Substitutions in a minibinder against a Spongiibacter oxidoreductase

The starting design is a helical minibinder of 77 residues that rests mainly through its third and fourth helices on its target, an SDR family NAD(P)-dependent oxidoreductase from Spongiibacter. All structures and binding effects described here are predicted by computation, not measured in the laboratory.

The target sequence is: MEGAVKPTWAISKSEIERVMAVNFYGVVNGTRLFLPQLFANGEGAVINVSSVFGLIGTPSNSDYCASKFAVRGYTEALMVELQDSPVDAYLVHPGGIATNIVKKREGQAFNRKFLTTAPEDIVEVVIRAVLGKRPRIVFGNQAFSIRLASGLLPLKLRNWILWRKMRDVLDGAHYPS

The starting binder sequence is: MPDEVTPESVARVISRLRRAVRGDGEISPEDRRELLKFIRSTGNIFFLLDIALRLAKGNYRLAIKILAELIRAMFQQ

A model of the two together, with the target as the first chain:
């Protein structure tokens, strides 16, 4: 579920609650229901979807980022708990910085970006990572760069870069100059 | 509010994926609709990936076919 795409002070509590209910608690509920079956099978994979917005906070996305950081934290804790088990957990970070903003302002640009990547290739990237036992799966435009920046850049510098890259695509009515 | 994920809804998802595997990756319109509803409620298509792989007994091309159809259908709605 996509976020409200508004400054934090404009996002209602009910909007945040809906995003959390779907994006985070949906993952929790699914994991809780599937995990016992995987243990009983003595094998299997839990594959949870975060986002590149689970690696960095971006303007107008505090509800969405919160939900995707929660998925990341939940899944990374599970990875540690599963270390000696026959079940593995995987975390997918699709590149999606423009998805919510593009949908609200330029739906064609979003469709062009996702429609140029065949669904078969997306699924194959995930399958290959699972078969290769690689717990963090990053794909999509800019996703690798965001992954590196989240780990290497000081927070002040990352925040300055993010604002410069995103300010021109944000609604100026919400963000006075 | 989206439907809550329950043990009964999981059992139905497994049954629908089993039908798709037995049908060589062809998904009926009803099964597609219900699988998309499940994906929307969990926010996660890849819960279905492990189930599809296990039902296909490691035939990952069949699992790719099934999940790719669901991804394609998500963007046509």
């Amino acid at each position: 579920m996509e976020g409200a795409v508004k400054p934090t002070w404009a996002i209602s509590k009910s909007e945040i609650e809906r995003v959390m209910a779907v994006n985070f608690y949906g993952v929790v509920n699914g994991t809780r229901l599937f995990l016992p079956q995987l243990f009983a099978n003595g094998e299997g994979a839990v594959i949870n979807v975060s986002s590149v917005f689970g690696l960095i906070g971006t303007p107008s996305n505090s509800d969405y980022c919160a939900s995707k950081f929660a998925v990341r934290g939940y899944t990374e804790a599970l990875m540690v708990e599963l270390q000696d088990s026959p079940v593995d957990a995987y975390l997918v970070h699709p590149g999606g910085i423009a998805t919510n903003i593009v949908k609200k302002r330029e739906g064609q640009a979003f469709n062009r970006k996702f429609l140029t990547t065949a669904p078969e290739d997306i699924v194959e990237v995930v399958i290959r990572a699972v078969l290769g036992k690689r717990p963090r799966i990053v794909f999509g435009n800019q996703a690798f760069s965001i992954r590196l920046a989240s780990g290497l850049l000081p927070l002040k510098l990352r925040n300055w870069i993010l604002w410069r890259k995103m300010r021109d695509v944000l609604d100026g009515a919400h963000y006075p100059s | 509010m989206p439907d809550e994920v329950t043990p009964e809804s999981v059992a139905r998802v497994i049954s629908r994926l089993r039908r798709a595997v037995r049908g060589d990756g062809e998904i009926s319109p009803e099964d597609r609709r219900e699988l998309l509803k499940f994906i929307r409620s969990t926010g996660n298509i890849f819960f279905l990936l492990d189930i599809a792989l296990r039902l296909a007994k490691g035939n990952y091309r069949l699992a790719i076919k099934i999940l790719a159809e669901l991804i394609r259908a998500m963007f046509q709605q």

The interface is largely nonpolar. The binder's first two helices meet target L33 and F34, its third reaches from target F34 to the strand residues I47 and V49, and its fourth lies along the target helix bearing P119, V123 and I127. Each candidate is made from the current lead, the best design so far, and compared with it.

Scoring P to W at position 2 suggests essentially unchanged binding. In the binder's opening loop, proline touches target V22, whereas tryptophan lies against Y25 and N29. The larger ring appears to trade one contact surface for another of similar worth, and the starting design remains the lead.

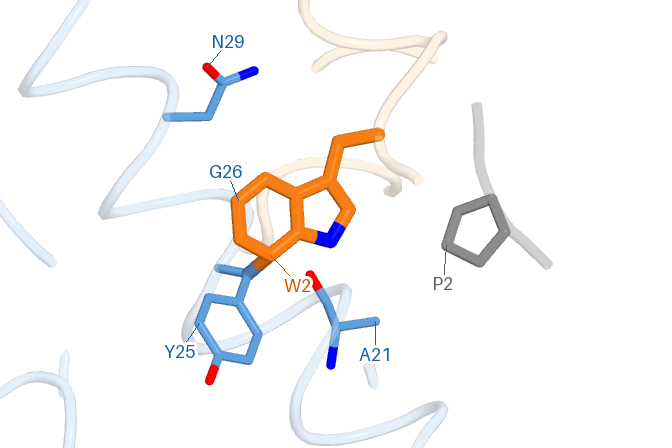
P to W at position 2 is shown near target A21, Y25, G26 and N29, with the old side chain gray, the new one orange and target residues blue. Each close-up shows one of several predicted models, with close polar atoms joined by dashes; the text counts only contacts that most of the models share.

The candidate with I to E at position 71 is predicted to bind far more weakly than the current lead. The isoleucine, in the fourth helix, rests on target P119, while glutamate yields no reliable bound structure. A charge is plausibly costly to bury against the nonpolar proline ring, especially near target E120.

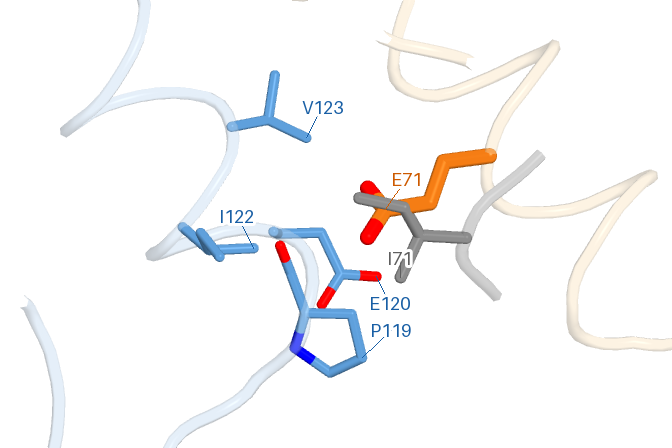
I to E at position 71 is shown with target P119, E120, I122 and V123.

For A to I at position 68, the prediction is that binding deteriorates sharply. This fourth-helix alanine sits against target P119 and E120, and the isoleucine variant cannot be placed with confidence. The space may admit a methyl group but not a branched side chain.

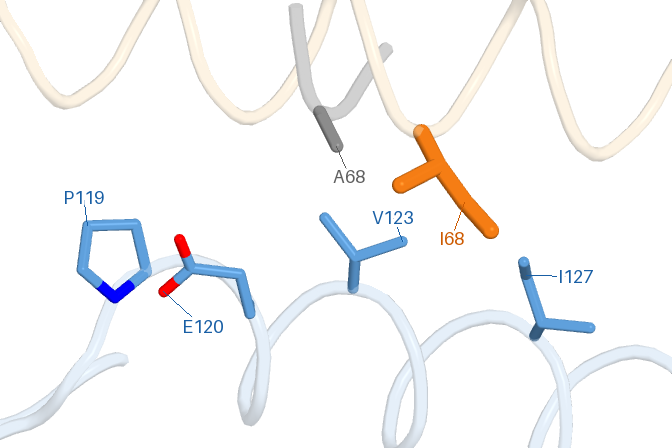
A to I at position 68 is shown with target P119, E120, V123 and I127.

The variant with I to A at position 64 looks, as modelled, like a worse binder than the current lead. From the fourth helix, isoleucine spans target E120, V123, E124 and I127. The alanine complex is uncertain, but so short a side chain probably leaves much of that surface uncovered.

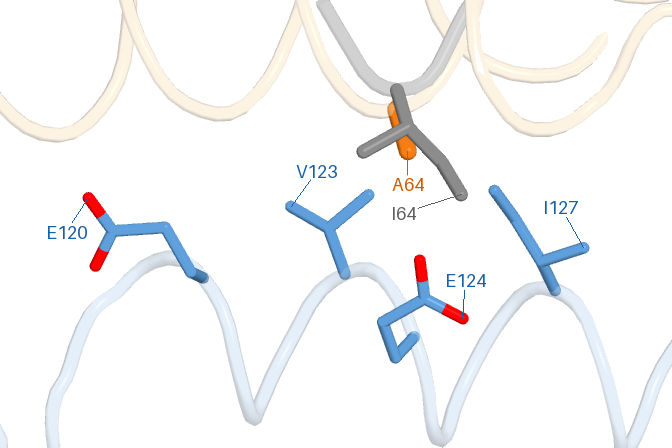
I to A at position 64 is shown with target E120, V123, E124 and I127.

As a result of N to Y at position 44, predicted affinity decreases. The asparagine, in the loop before the third helix, forms a hydrogen bond to the backbone of target I47. No dependable arrangement emerges with tyrosine, whose bulky ring is unlikely to reproduce that short polar link.

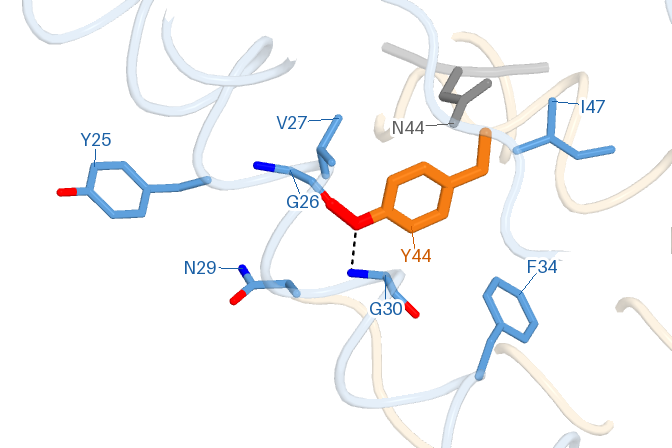
N to Y at position 44 is shown with target residues including V27, G30, F34 and I47.

Modelling I to M at position 64 suggests much poorer binding. Isoleucine's fit against target V123, I127 and the adjacent glutamates gives way to an uncertain placement. Methionine is also nonpolar, but unbranched and more flexible, so shape seems to matter here as well as hydrophobicity.

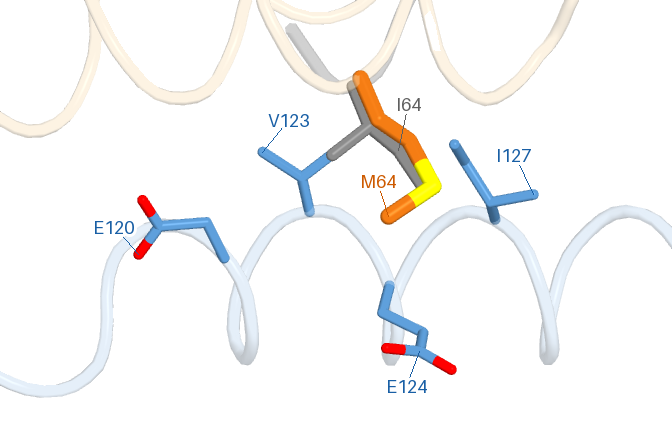
I to M at position 64 is shown with target E120, V123, E124 and I127.

With A to D at position 68, the binder is expected to bind far more weakly than the current lead. Alanine fits against target P119 and E120, whereas the contacts of aspartate cannot be established. Its carboxylate would presumably crowd the site and repel E120.

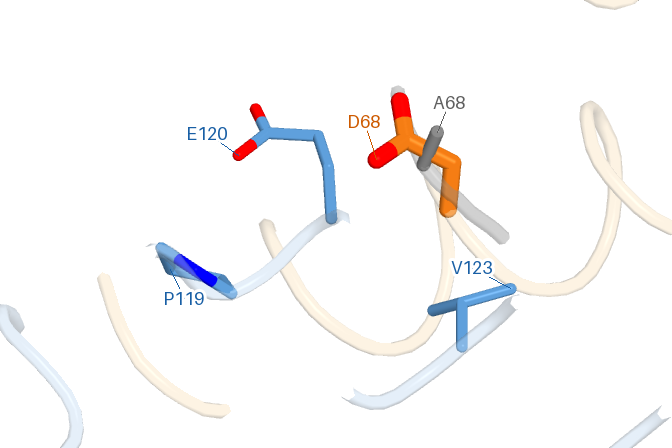
A to D at position 68 is shown with target P119, E120 and V123.

The computed result for I to L at position 64 is that binding deteriorates. Leucine matches isoleucine in size but branches farther from the backbone, and it gives no trustworthy complex. The target surface around V123 and I127 may favor the particular outline of isoleucine.

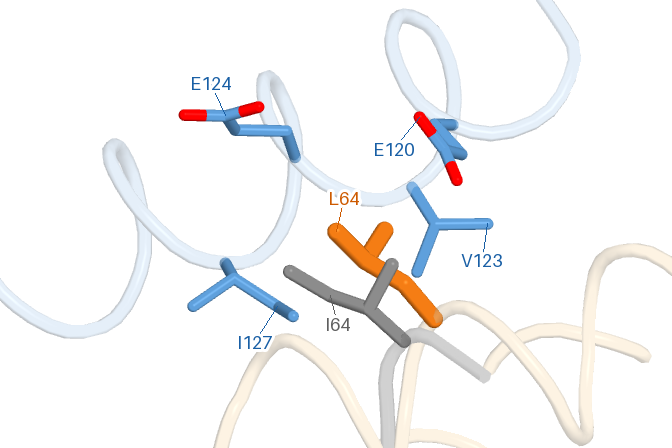
I to L at position 64 is shown with target E120, V123, E124 and I127.

The variant with A to L at position 68 is predicted to be a worse binder than the current lead. Alanine's contact with target P119 and E120 has no well-defined counterpart with leucine. Isoleucine, aspartate and leucine are all larger than alanine, which makes lack of room the simplest shared explanation.

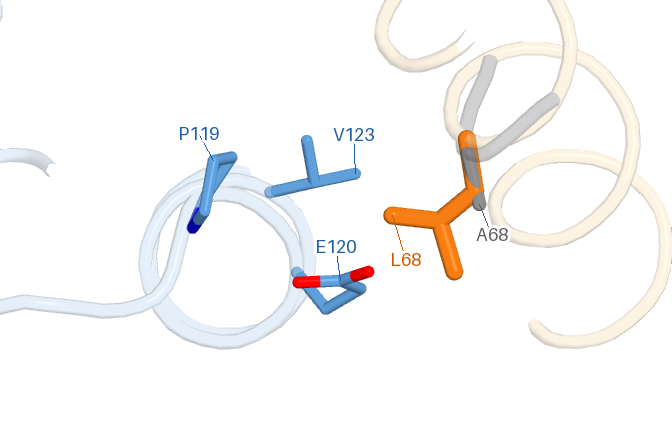
A to L at position 68 is shown with target P119, E120 and V123.

Following F to R at position 38, computed affinity falls steeply. The phenylalanine, in the second helix, lies against target F34, and with arginine the binding mode is unresolved. A flexible, charged side chain is probably a poor replacement in this aromatic pair. The starting design is still the lead.

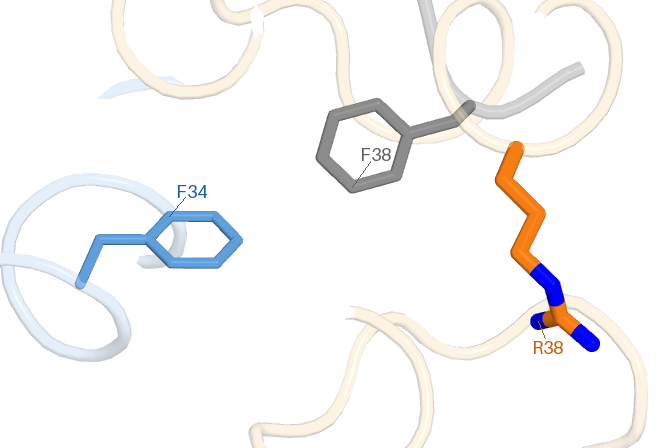
F to R at position 38 is shown with target F34.

Scoring G to S at position 43 predicts better binding to the target. The loop glycine has no persistent target contact, whereas serine forms a hydrogen bond to the backbone of target V22. That bond, perhaps helped by a less flexible loop, may account for the gain. The substitution is carried forward.

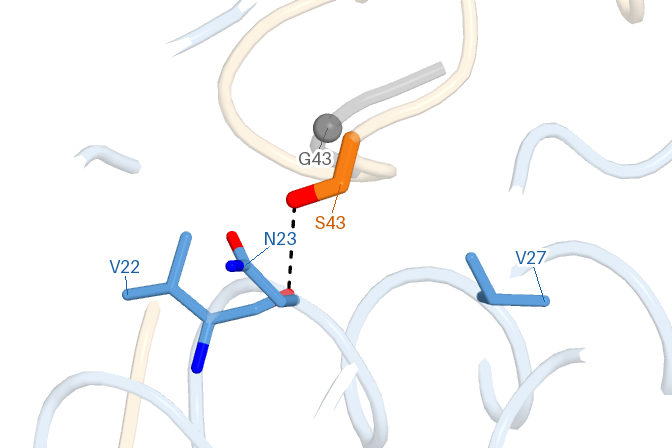
G to S at position 43 is shown with target V22, N23 and V27.

The candidate with N to D at position 44 is predicted to bind far more weakly than the current lead. In that lead, the asparagine hydrogen bonds to target N48 and the backbone of I47, but the aspartate variant has no reliable placement. Aspartate is similar in shape yet charged and lacks a side-chain donor, so this result and the tyrosine one both suggest that the amide matters.

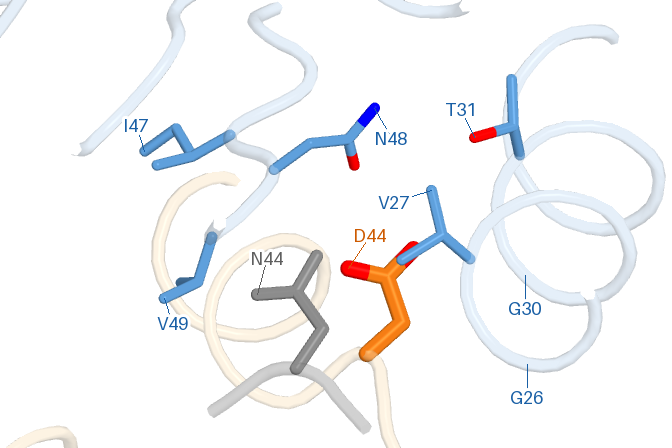
N to D at position 44 is shown with target residues including I47, N48 and V49.

For F to H at position 47, modelled binding deteriorates greatly. This third-helix phenylalanine covers target G30, T31 and F34, while the position of histidine remains uncertain. A smaller, more polar ring probably fills the space over the target glycine less well.

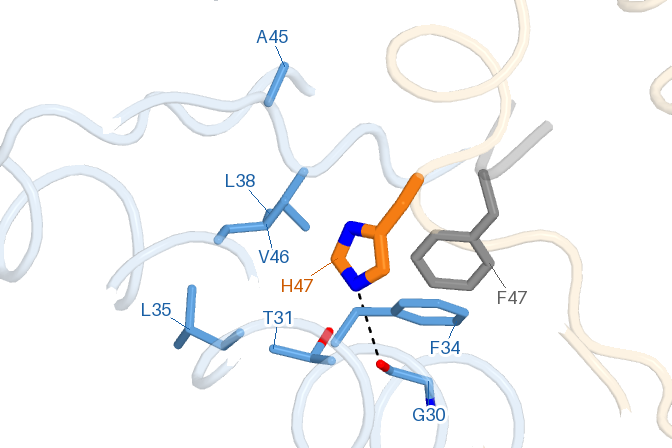
F to H at position 47 is shown with target residues including G30, T31 and F34.

The variant with S to R at position 43 looks, in prediction, like a worse binder than the current lead. Arginine touches target M1 and V22 but gives up serine's backbone hydrogen bond, and binder F47 loses contact with target T31. The new contacts apparently do not repay these losses, and serine stays.

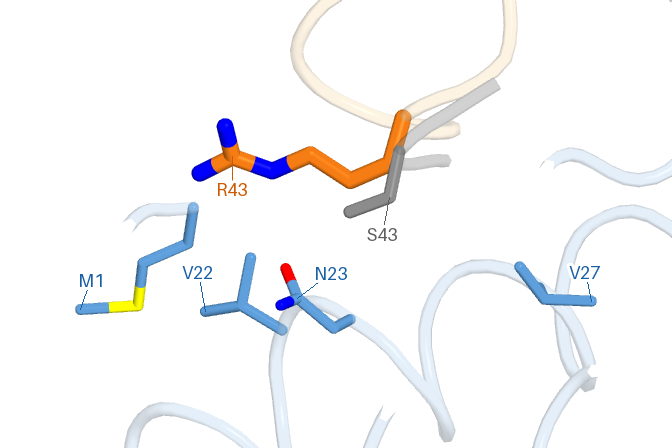
S to R at position 43 is shown with target M1, V22, N23 and V27.

As a result of V to K at position 10, predicted affinity increases. From the first helix, both side chains lie against target L33 and F34, which lysine can do through its hydrocarbon stem. The unchanged contacts do not explain the gain. K10 joins S43 in the current lead.

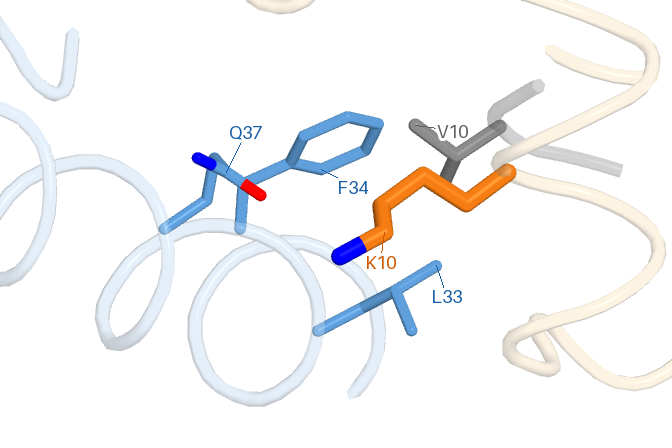
V to K at position 10 is shown with target L33, F34 and Q37.

Modelling I to R at position 64 suggests much poorer binding. Arginine retains contact with target V123 and forms a salt bridge with E124, but no longer rests on E120 or I127. Binder P7 also parts from target L33, and binder R72 from target P119. The salt bridge seems unable to replace the close fit of isoleucine, which is retained.

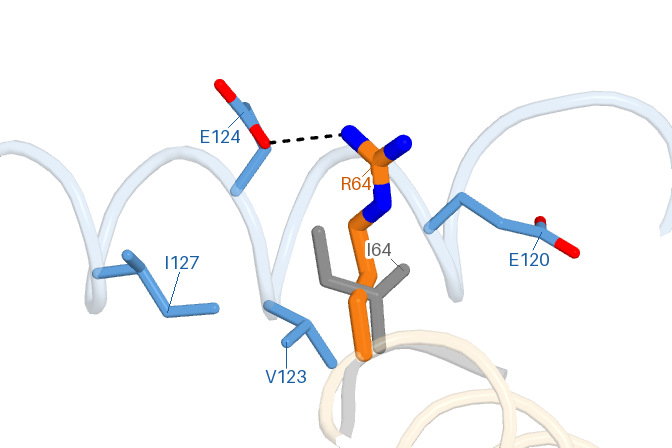
I to R at position 64 is shown with target E120, V123, E124 and I127.

With I to P at position 51, the binder is predicted to bind more strongly than the current lead. Both residues touch target F34 from the third helix. Elsewhere, binder K10 gains a hydrogen bond to the backbone of target L33, binder F47 reaches target V27, and binder D50 meets target L38, while binder I64 loses target E124. Proline often distorts a helix, and here it may reseat its neighbors favorably. The substitution is kept.

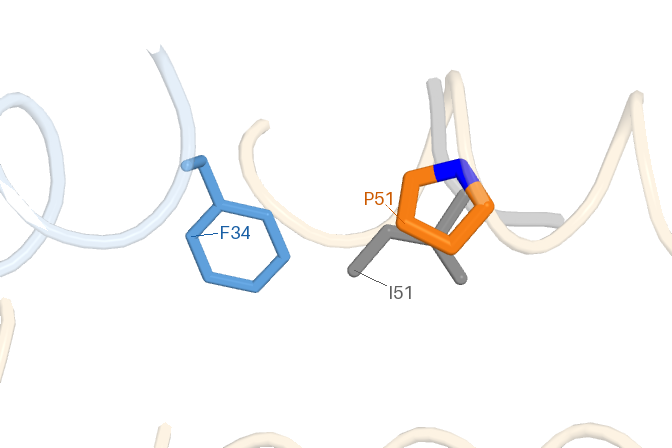
I to P at position 51 is shown with target F34.

The best design overall combines G to S at position 43, V to K at position 10 and I to P at position 51. It is predicted to bind far better than the starting design, and its interface is modelled with confidence.

Its sequence is: MPDEVTPESKARVISRLRRAVRGDGEISPEDRRELLKFIRSTSNIFFLLDPALRLAKGNYRLAIKILAELIRAMFQQ

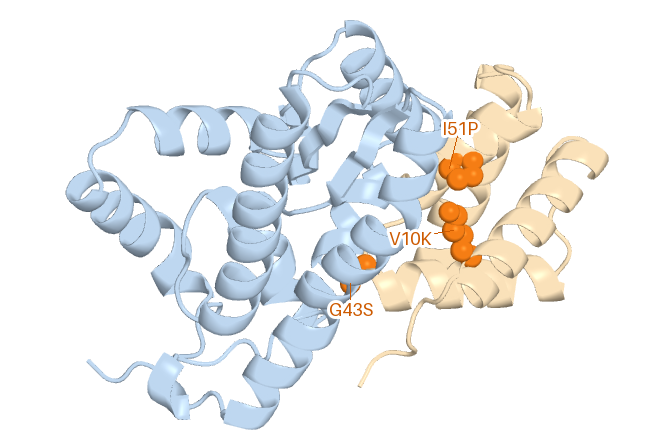
The whole final complex is shown with the target pale blue, the binder pale orange and the side chains that differ from the start as orange spheres.

The predictions favor a binder that covers two largely nonpolar patches and makes hydrogen bonds from a loop. Around target F34, they favor phenylalanine at binder positions 38 and 47, lysine at 10 and proline at 51, although that proline is examined only with S43 and K10 present. In the loop, they favor compact, neutral polar side chains that reach the target backbone: serine at 43 and asparagine at 44. Along the target helix from P119 to I127, they favor isoleucine at binder positions 64 and 71, with a small alanine at 68. Binder F46 and F75 add nonpolar contact, and binder R54 and R72 form salt bridges with target E43 and E120, respectively, though no candidate tests their importance.

The same predictions argue against enlarging binder position 68, reshaping 64 even conservatively, replacing the amide at 44 or placing arginine at 43. They also disfavor charged or more polar side chains at 38, 47 and 71, where the target appears to want closely fitted nonpolar partners.